# Mutations at the interface of a minibinder and a LysR substrate-binding protein

A phenylalanine projects from a leucine-rich helix of the target, a LysR substrate-binding domain-containing protein from Mesorhizobium. The starting design, a 77-residue minibinder, sets its first two helices against this surface and reaches into neighboring loops. All complexes described here are modeled, and the binding outcomes are predicted from them rather than measured.

Target sequence: MPAALFRRSTARVELTAAGEGFLIDARRILALNEQAIARVSGQQVAGQVRIGVMEDYGTKILPRLLSGIAERFPLVQVEMEIGLTARLLKRLGSSFDAVIAMHPEGTTEGDLICRERAIWAAAATRAVEELDLLPVALSSPDCLFRSWAIEALNKAGRPWRLAYVSPSLSATEAIVEQGLAVTVVKGSMLAPGLRDVHPGRHVPPLPGAEIRLHHAATSSASAALVVEHLAQRLRLSALGS

Starting binder sequence: MTPRQIGGQLAFSVLRAPGLTLQQKLTYLQLIQVQIDVLQRGIDPDEAIRATARRYGVSEDEARRMYDEVEAEFRRH

Modelled complex:
């Protein structure tokens, strides 16, 4: 059956363009099968689901979605670890059933959740970006937004200094809210005390990003079902934004 | 084509195949995901193949043979 199973169709060219979308549908089919079996067997979905996630998603997005997870899967334990994309992805499978991570546009790994803007942010009450030597608050060297900020400032010839360093997004935003520096944040997650500093005289443009969900192939059926339910809610939340 | 594009094409072929049971279709779909991980992340497929066998109630030998077919199809692209 190998040749007949994988025989090409007349629509092969169109499928290459749509293949990633169909792969997501295949995961939904797998999850639906598991859900149907659990309902018929009377067995409740239980066990541990381990999620690696970026801080903003782990503190601002995922908790809103967990209420639906708790209602649907009351016996599941969710473990959530906040970290940087590269470090989390190294542990996909061994420590995580899923990783939610930010990537440059054009990344081919993981399932696309949404596209995202990187924006400069400053305190709503002070025009700190008008200073001749731009004070910047940034995360650790492994952070994608840090790399983009530094590269864009240098390319534009914008004088700047690294005034504050913190691996904590919440600490960084608190510093920026005091009017002490600018930073880079996701456009969808601009805090109320901050404002978008549009590219122009004071700050350069930044590249676009993608939010992607990565699945571990070694996950249990229960973990995979919960992750797929979460993925659907993440996509719906992104569309509402 | 990227591994994810190839995987999507193969998944489409699996779902349309007239000679497969539901169990076989689900097993192939999962093994396609395993191969994408192998190609993109360099994982060792052995434990994932065993996990797939347990998940869908196929023997480990059968899951290995099915995986070898999937792997061969990825190499063609």
């Amino acid at each position: 059956m190998p040749a007949a199973l994988f025989r090409r169709s007349t629509a092969r060219v169109e499928l290459t363009a749509a293949g990633e979308g169909f792969l997501i549908d295949a995961r939904r089919i797998l999850a639906l099968n598991e859900q149907a079996i659990a309902r018929v067997s009377g067995q409740q979905v239980a066990g541990q689901v381990r999620i690696g996630v970026m801080e903003d998603y782990g503190t601002k997005i995922l908790p809103r979605l967990l209420s639906g997870i708790a209602e649907r899967f009351p016996l599941v334990q969710v473990e959530m670890e906040i970290g940087l994309t590269a470090r989390l992805l190294k542990r996909l499978g061994s420590s995580f059933d899923a990783v939610i991570a930010m990537h440059p546009e054009g990344t081919t790994e993981g399932d696309l959740i949404c596209r995202e803007r990187a924006i400069w942010a400053a305190a709503a009450t002070r025009a700190v970006e008008e200073l001749d030597l731009l004070p910047v608050a940034l995360s650790s060297p492994d952070c994608l937004f840090r790399s983009w900020a530094i590269e864009a400032l240098n390319k534009a010839g914008r004088p700047w200094r690294l005034a504050y360093v913190s691996p904590s997004l919440s600490a960084t935003e608190a510093i920026v809210e005091q009017g002490l520096a600018v930073t880079v944040v996701k456009g969808s997650m601009l805090a109320p005390g901050l404002r978008d500093v549009h590219p122009g005289r004071h700050v350069p443009p930044l590249p676009g990003a993608e939010i992607r969900l990565h699945h571990a192939a070694t996950s249990s059926a229960s973990a995979a079902l919960v992750v797929e339910h979460l993925a659907q809610r993440l996509r719906l939340s992104a569309l509402g934004s | 084509m990227t591994p994810r594009q190839i995987g999507g094409q193969l998944a489409f072929s699996v779902l349309r195949a007239p000679g497969l049971t539901l169990q076989q279709k689900l097993t192939y779909l999962q093994l396609i995901q395993v191969q994408i991980d192998v190609l993109q992340r360099g994982i060792d497929p052995d434990e994932a193949i065993r996990a797939t066998a347990r998940r869908y109630g196929v023997s480990e030998d059968e899951a290995r043979r099915m995986y070898d077919e999937v792997e061969a199809e990825f190499r063609r692209h």

Each candidate is made from, and compared with, the best design so far, called the incumbent.

## F12A/L26V/L29E

Binder Phe12, in helix 1, rests on that phenylalanine, target Phe22. In binder helix 2, Leu26 touches target Leu30 and Asn33, and Leu29 also meets Leu30. The F12A/L26V/L29E variant is predicted to lose much of its affinity. It has no reliable pose, but shrinking two hydrophobic side chains and placing a charge beside a leucine plausibly disrupts the nonpolar patch.

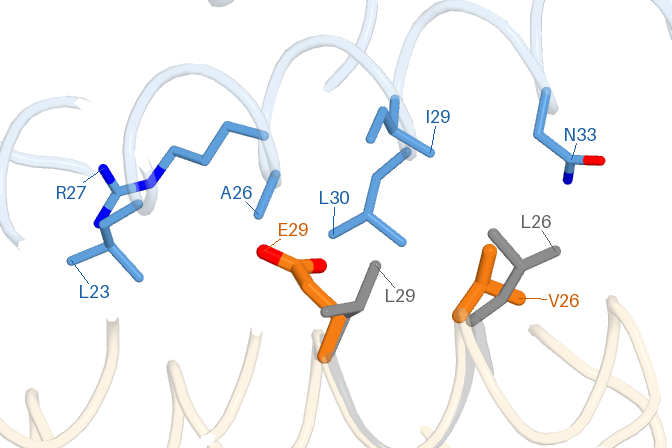
L26V and L29E, overlaid on the earlier pose near target Ala26, Leu30 and Asn33, with old side chains gray, new ones orange and target residues blue. In every panel, a dashed line is a polar contact in that particular model; the text goes by what most predictions agree on, which may be fewer bonds.

## Q30R/Q33Y/Q40E

Along binder helix 2, Gln30 hydrogen-bonds to the backbone of target Ala217, Gln33 touches target Leu23 and bonds to Arg27, and Gln40 bonds to the target Thr108 backbone beside Glu109. With Q30R/Q33Y/Q40E, predicted binding suffers. Arg30 adds a backbone bond to target Ser219 and Tyr33 reaches target Leu30, but Glu40 loses the Thr108 bond. Its negative charge next to Glu109 may outweigh the gains.

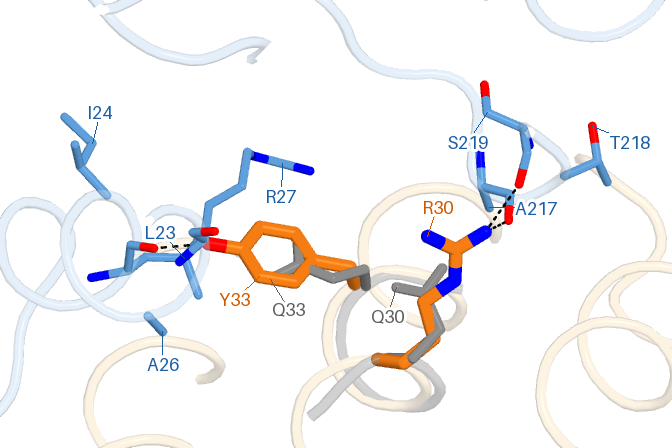
Q33Y and Q30R beside target Leu23, Arg27, Ala217 and Ser219.

## D37E/Q40R

Binder Asp37, in helix 2, hydrogen-bonds to the target Ala217 backbone, while Gln40 meets target Thr108 and Glu109. Introduced into this binder, D37E/Q40R is a predicted setback. Glu37 keeps its bond and adds contact with target Ala216, and Arg40 trades the Thr108 bond for a salt bridge to Glu109. These seemingly favorable contacts do not readily explain the decline.

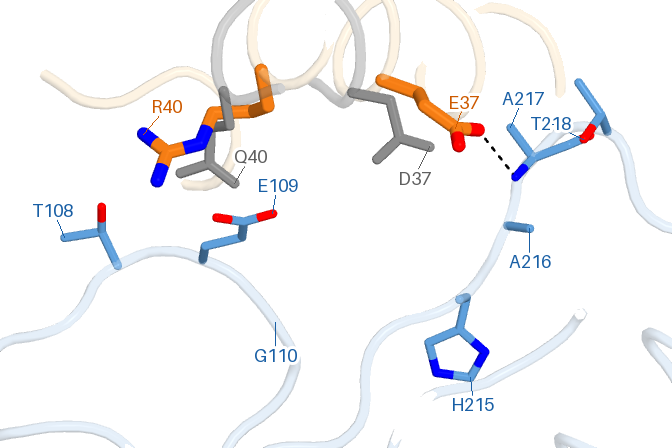
D37E and Q40R near target Thr108, Glu109, Ala216 and Ala217.

## L15V/L26M

Binder Leu15, in helix 1, lies against target Phe22, and Leu26 against target Leu30 and Asn33. Computationally, the binder carrying L15V/L26M binds less well than the incumbent. Its placement is uncertain; shorter valine and flexible methionine may fit the target helix less snugly than leucine.

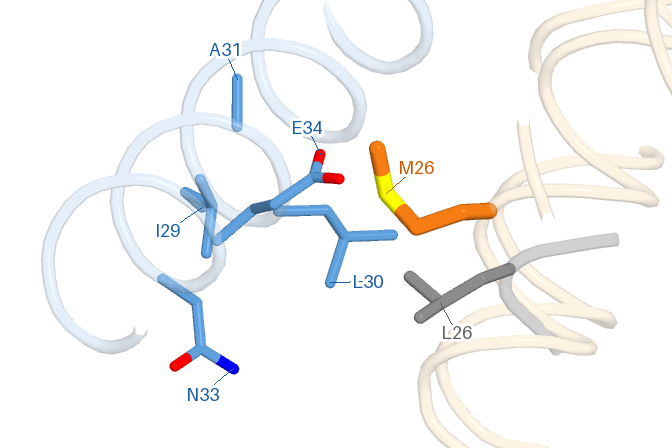
L26M beside target Ile29, Leu30 and Asn33.

## Q30K/A51M

Binder Gln30 bonds to the target Ala217 backbone, whereas Ala51, in binder helix 3, makes no lasting contact. The Q30K/A51M variant gains predicted affinity and becomes the incumbent. Lys30 retains the backbone bond and Met51 reaches target Thr218, although binder Gln33 loses its bond to target Arg27. The added packing may help, but the two mutations' contributions cannot be separated.

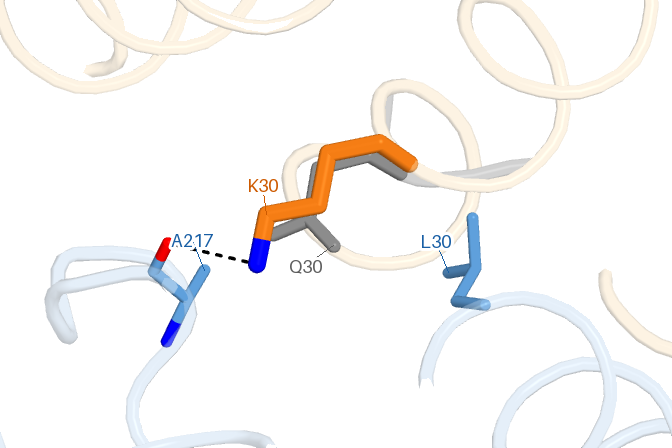
Q30K with target Leu30 and Ala217.

## I36M/R41W

In binder helix 2, Ile36 contacts target Leu23, and Arg41 lies on target Leu92 and bonds to its backbone. With I36M/R41W, modeled binding suffers severely. No dependable pose emerges. Bulky, rigid tryptophan may be unable to reproduce arginine's backbone bond, though methionine could also contribute.

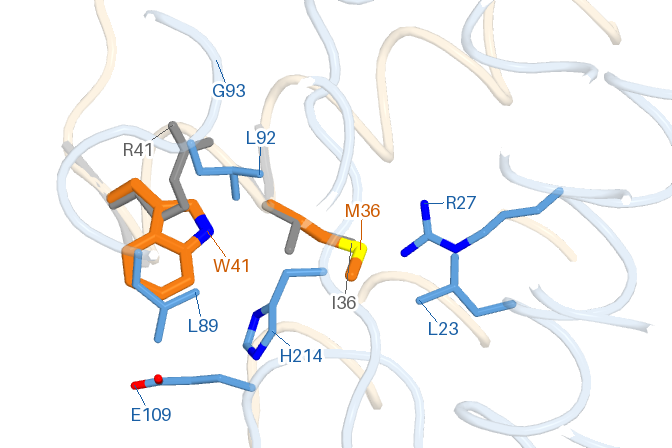
R41W and I36M near target Leu23, Leu92 and Glu109.

## M1E/R4E

Binder Met1, in the N-terminal loop, touches target Thr16. Binder Arg4, in helix 1, forms salt bridges with target Glu20 and Asp111 and bonds to the Gly110 backbone, while lying near target Arg27 and Arg212. M1E/R4E is a setback for computed binding. Glu1 gains a hydrogen bond to Thr16 and Glu4 keeps the Gly110 bond, but both salt bridges vanish. This pocket appears to prefer a positive charge despite its nearby arginines.

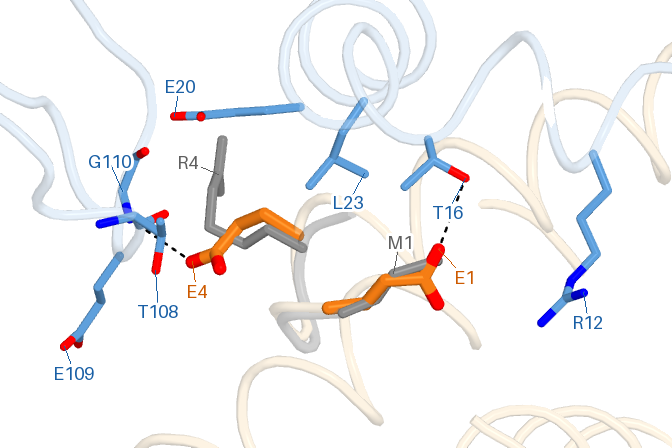
R4E and M1E among target Thr16, Glu20, Leu23 and Gly110.

## K30A

Binder Lys30 extends from helix 2 to bond with the target Ala217 backbone. In the calculations, the binder carrying K30A binds far less well than the incumbent. Alanine loses the bond and only grazes target Leu30, and new contacts from binder Glu69 and Val70 to target Phe6 do not compensate. This isolated mutation suggests that the position needs a long hydrogen-bond donor.

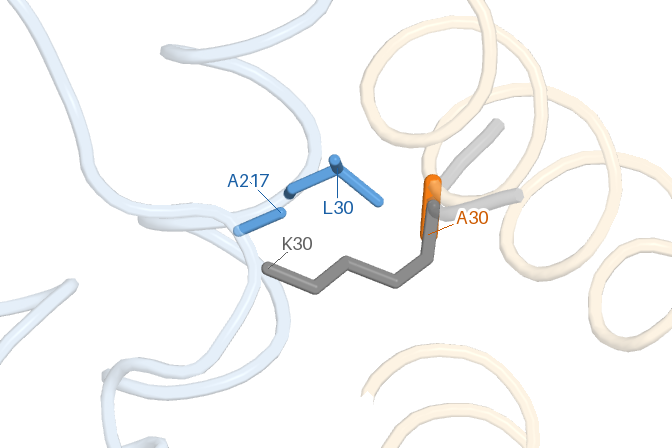
K30A with target Leu30 and Ala217.

## L22Y

Binder Leu22, early in helix 2, makes only glancing contact with target Asn33. The L22Y variant is predicted to gain affinity and is carried forward with Q30K/A51M. Tyr22 both rests against Asn33 and hydrogen-bonds to it, and binder Lys30 gains contact with target Leu30. Tyrosine's reach and hydroxyl group probably suit this polar edge of the patch.

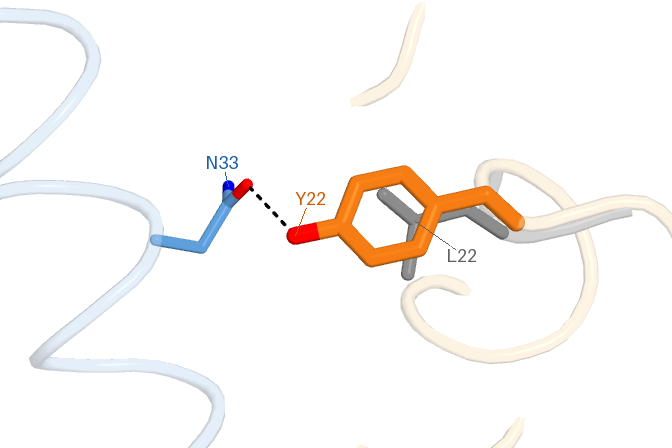
L22Y beside target Asn33.

## Q5E/Q40R

Binder Gln5, in helix 1, touches target Thr16 and Glu20, and Gln40 touches target Glu109. With Q5E/Q40R, predicted binding falls sharply. Arg40 again forms a salt bridge with Glu109, but Glu5 loses contact with Glu20, and binder Leu15 leaves target Phe22. Repulsion between Glu5 and Glu20 may shift helix 1, although Q40R, now present in two losing candidates, may share the blame.

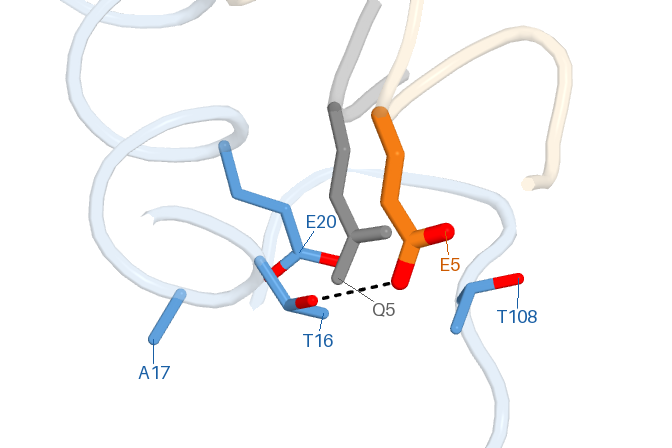
Q5E near target Thr16, Ala17 and Glu20.

## R4K/Y56A

Binder Arg4 pairs with target Asp111 and bonds to the Gly110 backbone, while Tyr56, in binder helix 3, skims target Leu30, Asn33 and Glu34. Introduced together, R4K/Y56A is a major predicted setback. The binder cannot be placed with confidence. Lysine keeps the charge but lacks arginine's broad hydrogen-bonding group, and removing tyrosine might weaken the binder's own packing; either could be responsible.

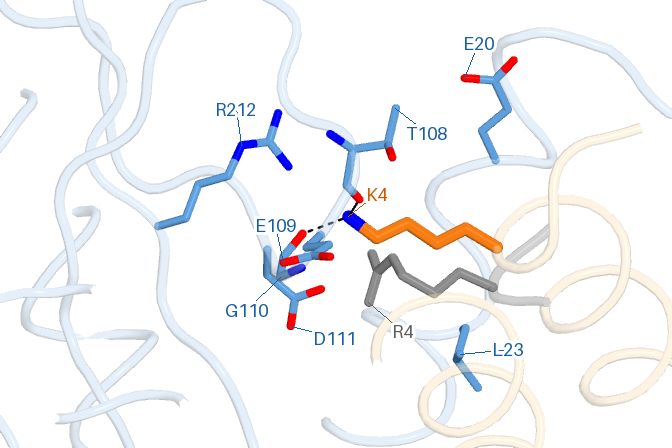
R4K among target Glu20, Gly110, Asp111 and Arg212.

## T2N/Q33N

Binder Thr2, in the N-terminal loop, contacts target Thr108, and Gln33 now only brushes target Arg27, Leu30 and Ala217. Computationally, the T2N/Q33N binder compares unfavorably with the incumbent. Asn2 adds a hydrogen bond to target Glu20 and Asn33 one to target Arg27, while binder Lys30 loses contact with target Leu30. The new bonds may not repay the cost of removing water from these polar groups.

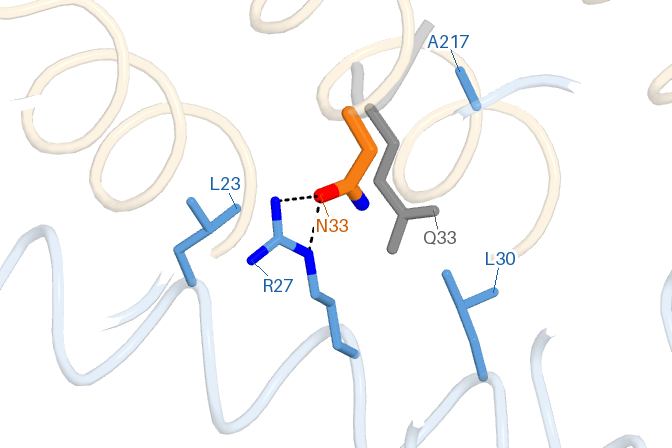
Q33N near target Leu23, Arg27 and Leu30.

## G8I

Binder Gly8, in helix 1, faces target Gly19, Phe22 and Leu23 with minimal contact. The G8I variant shows a large loss of predicted affinity. No trustworthy pose is available, but the helices probably approach too closely here to admit a branched side chain.

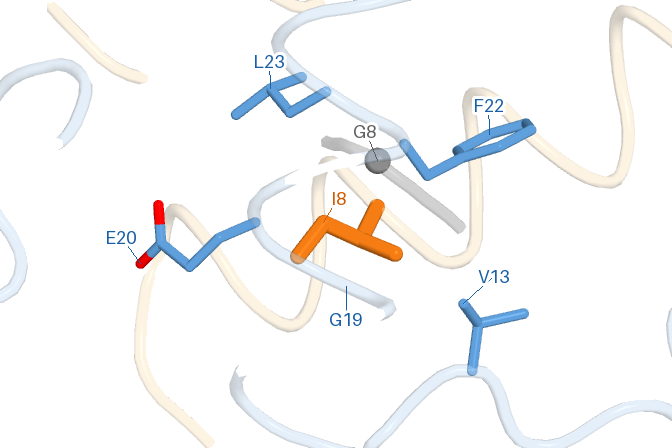
G8I facing target Gly19, Phe22 and Leu23.

## G19A/L26A/E62P

Binder Gly19, in a loop, and Glu62, in helix 4, have no consistent target contacts, whereas Leu26 covers target Leu30 and Asn33. With G19A/L26A/E62P, modeled binding deteriorates greatly. The pose is unresolved. Alanine at position 26 would remove hydrophobic packing, but proline in a helix or loss of a loop glycine could also disturb the fold.

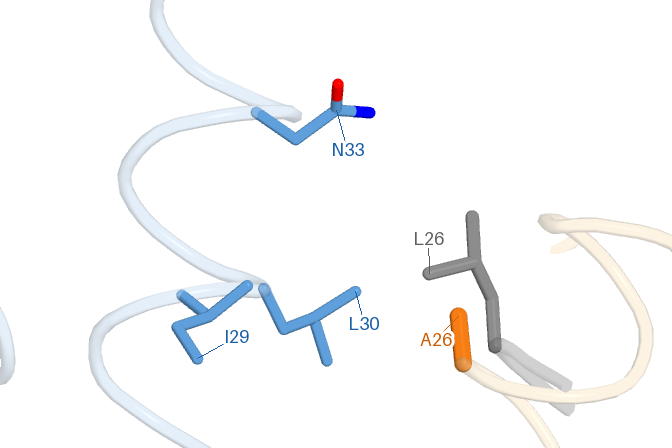
L26A beside target Ile29, Leu30 and Asn33.

## S13D/Q33M/I36V

Binder Ser13, in helix 1, scarcely reaches target Leu5. In binder helix 2, Gln33 brushes target Arg27, Leu30 and Ala217, and Ile36 rests on target Leu23. S13D/Q33M/I36V is a predicted improvement for binding and gives a new incumbent. Asp13 forms a salt bridge with target Arg12, and Met33 lies across target Leu23, Ala26, Arg27 and Leu30. Val36 largely withdraws from Leu23, and binder Asp37 loses its backbone bond. The charge pair and broader nonpolar packing likely outweigh these losses, though no mutation is tested alone.

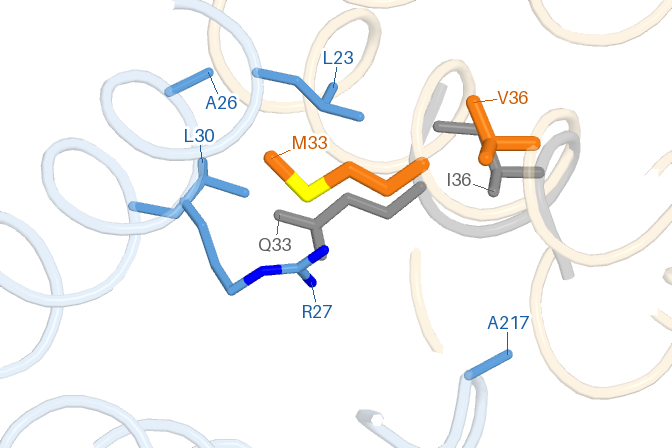
Q33M and I36V beside target Leu23, Ala26, Arg27 and Leu30.

## S13D/L22Y/Q30K/Q33M/I36V/A51M

The best design overall carries these six mutations. It is predicted to bind far better than the starting design, and its interface is modeled with confidence.

Final binder sequence: MTPRQIGGQLAFDVLRAPGLTYQQKLTYLKLIMVQVDVLQRGIDPDEAIRMTARRYGVSEDEARRMYDEVEAEFRRH

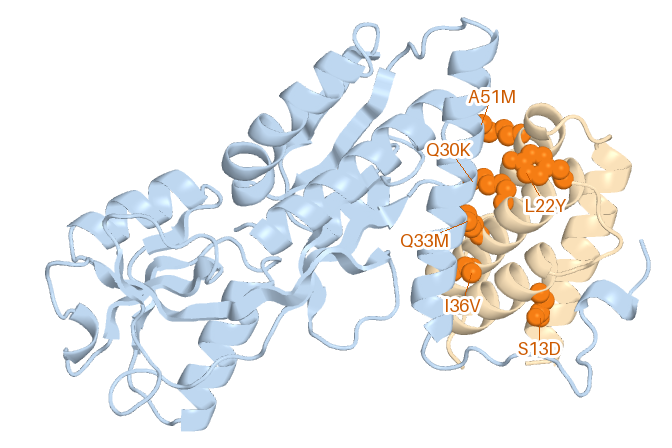
The final complex, with the target pale blue, the binder pale orange and side chains that differ from the start shown as orange spheres.

The predictions favor a hydrophobic center against the target helix: binder Ala11, Phe12 and Leu15 around target Phe22, and binder Leu26, Leu29 and Met33 around target Leu30, with glycine at binder position 8 leaving room for close approach. Around this center they favor long side chains with specific partners. Binder Arg4 pairs with target Glu20 and Asp111, Lys30 donates a hydrogen bond to the target Ala217 backbone, and Tyr22 meets target Asn33. Binder Asp13 opposite target Arg12, Met51 on target Thr218 and Arg41 on target Leu92 complete the pattern. Only binder positions 8, 22 and 30 are tested by single mutations, so the other preferences are less certain.

The predictions argue against shrinking the hydrophobic residues that face target Phe22 and Leu30, adding bulk at binder position 8, or truncating Lys30. They also disfavor candidates with acidic residues at binder positions 4 or 5, near target Glu20, or with either charge in place of binder Gln40.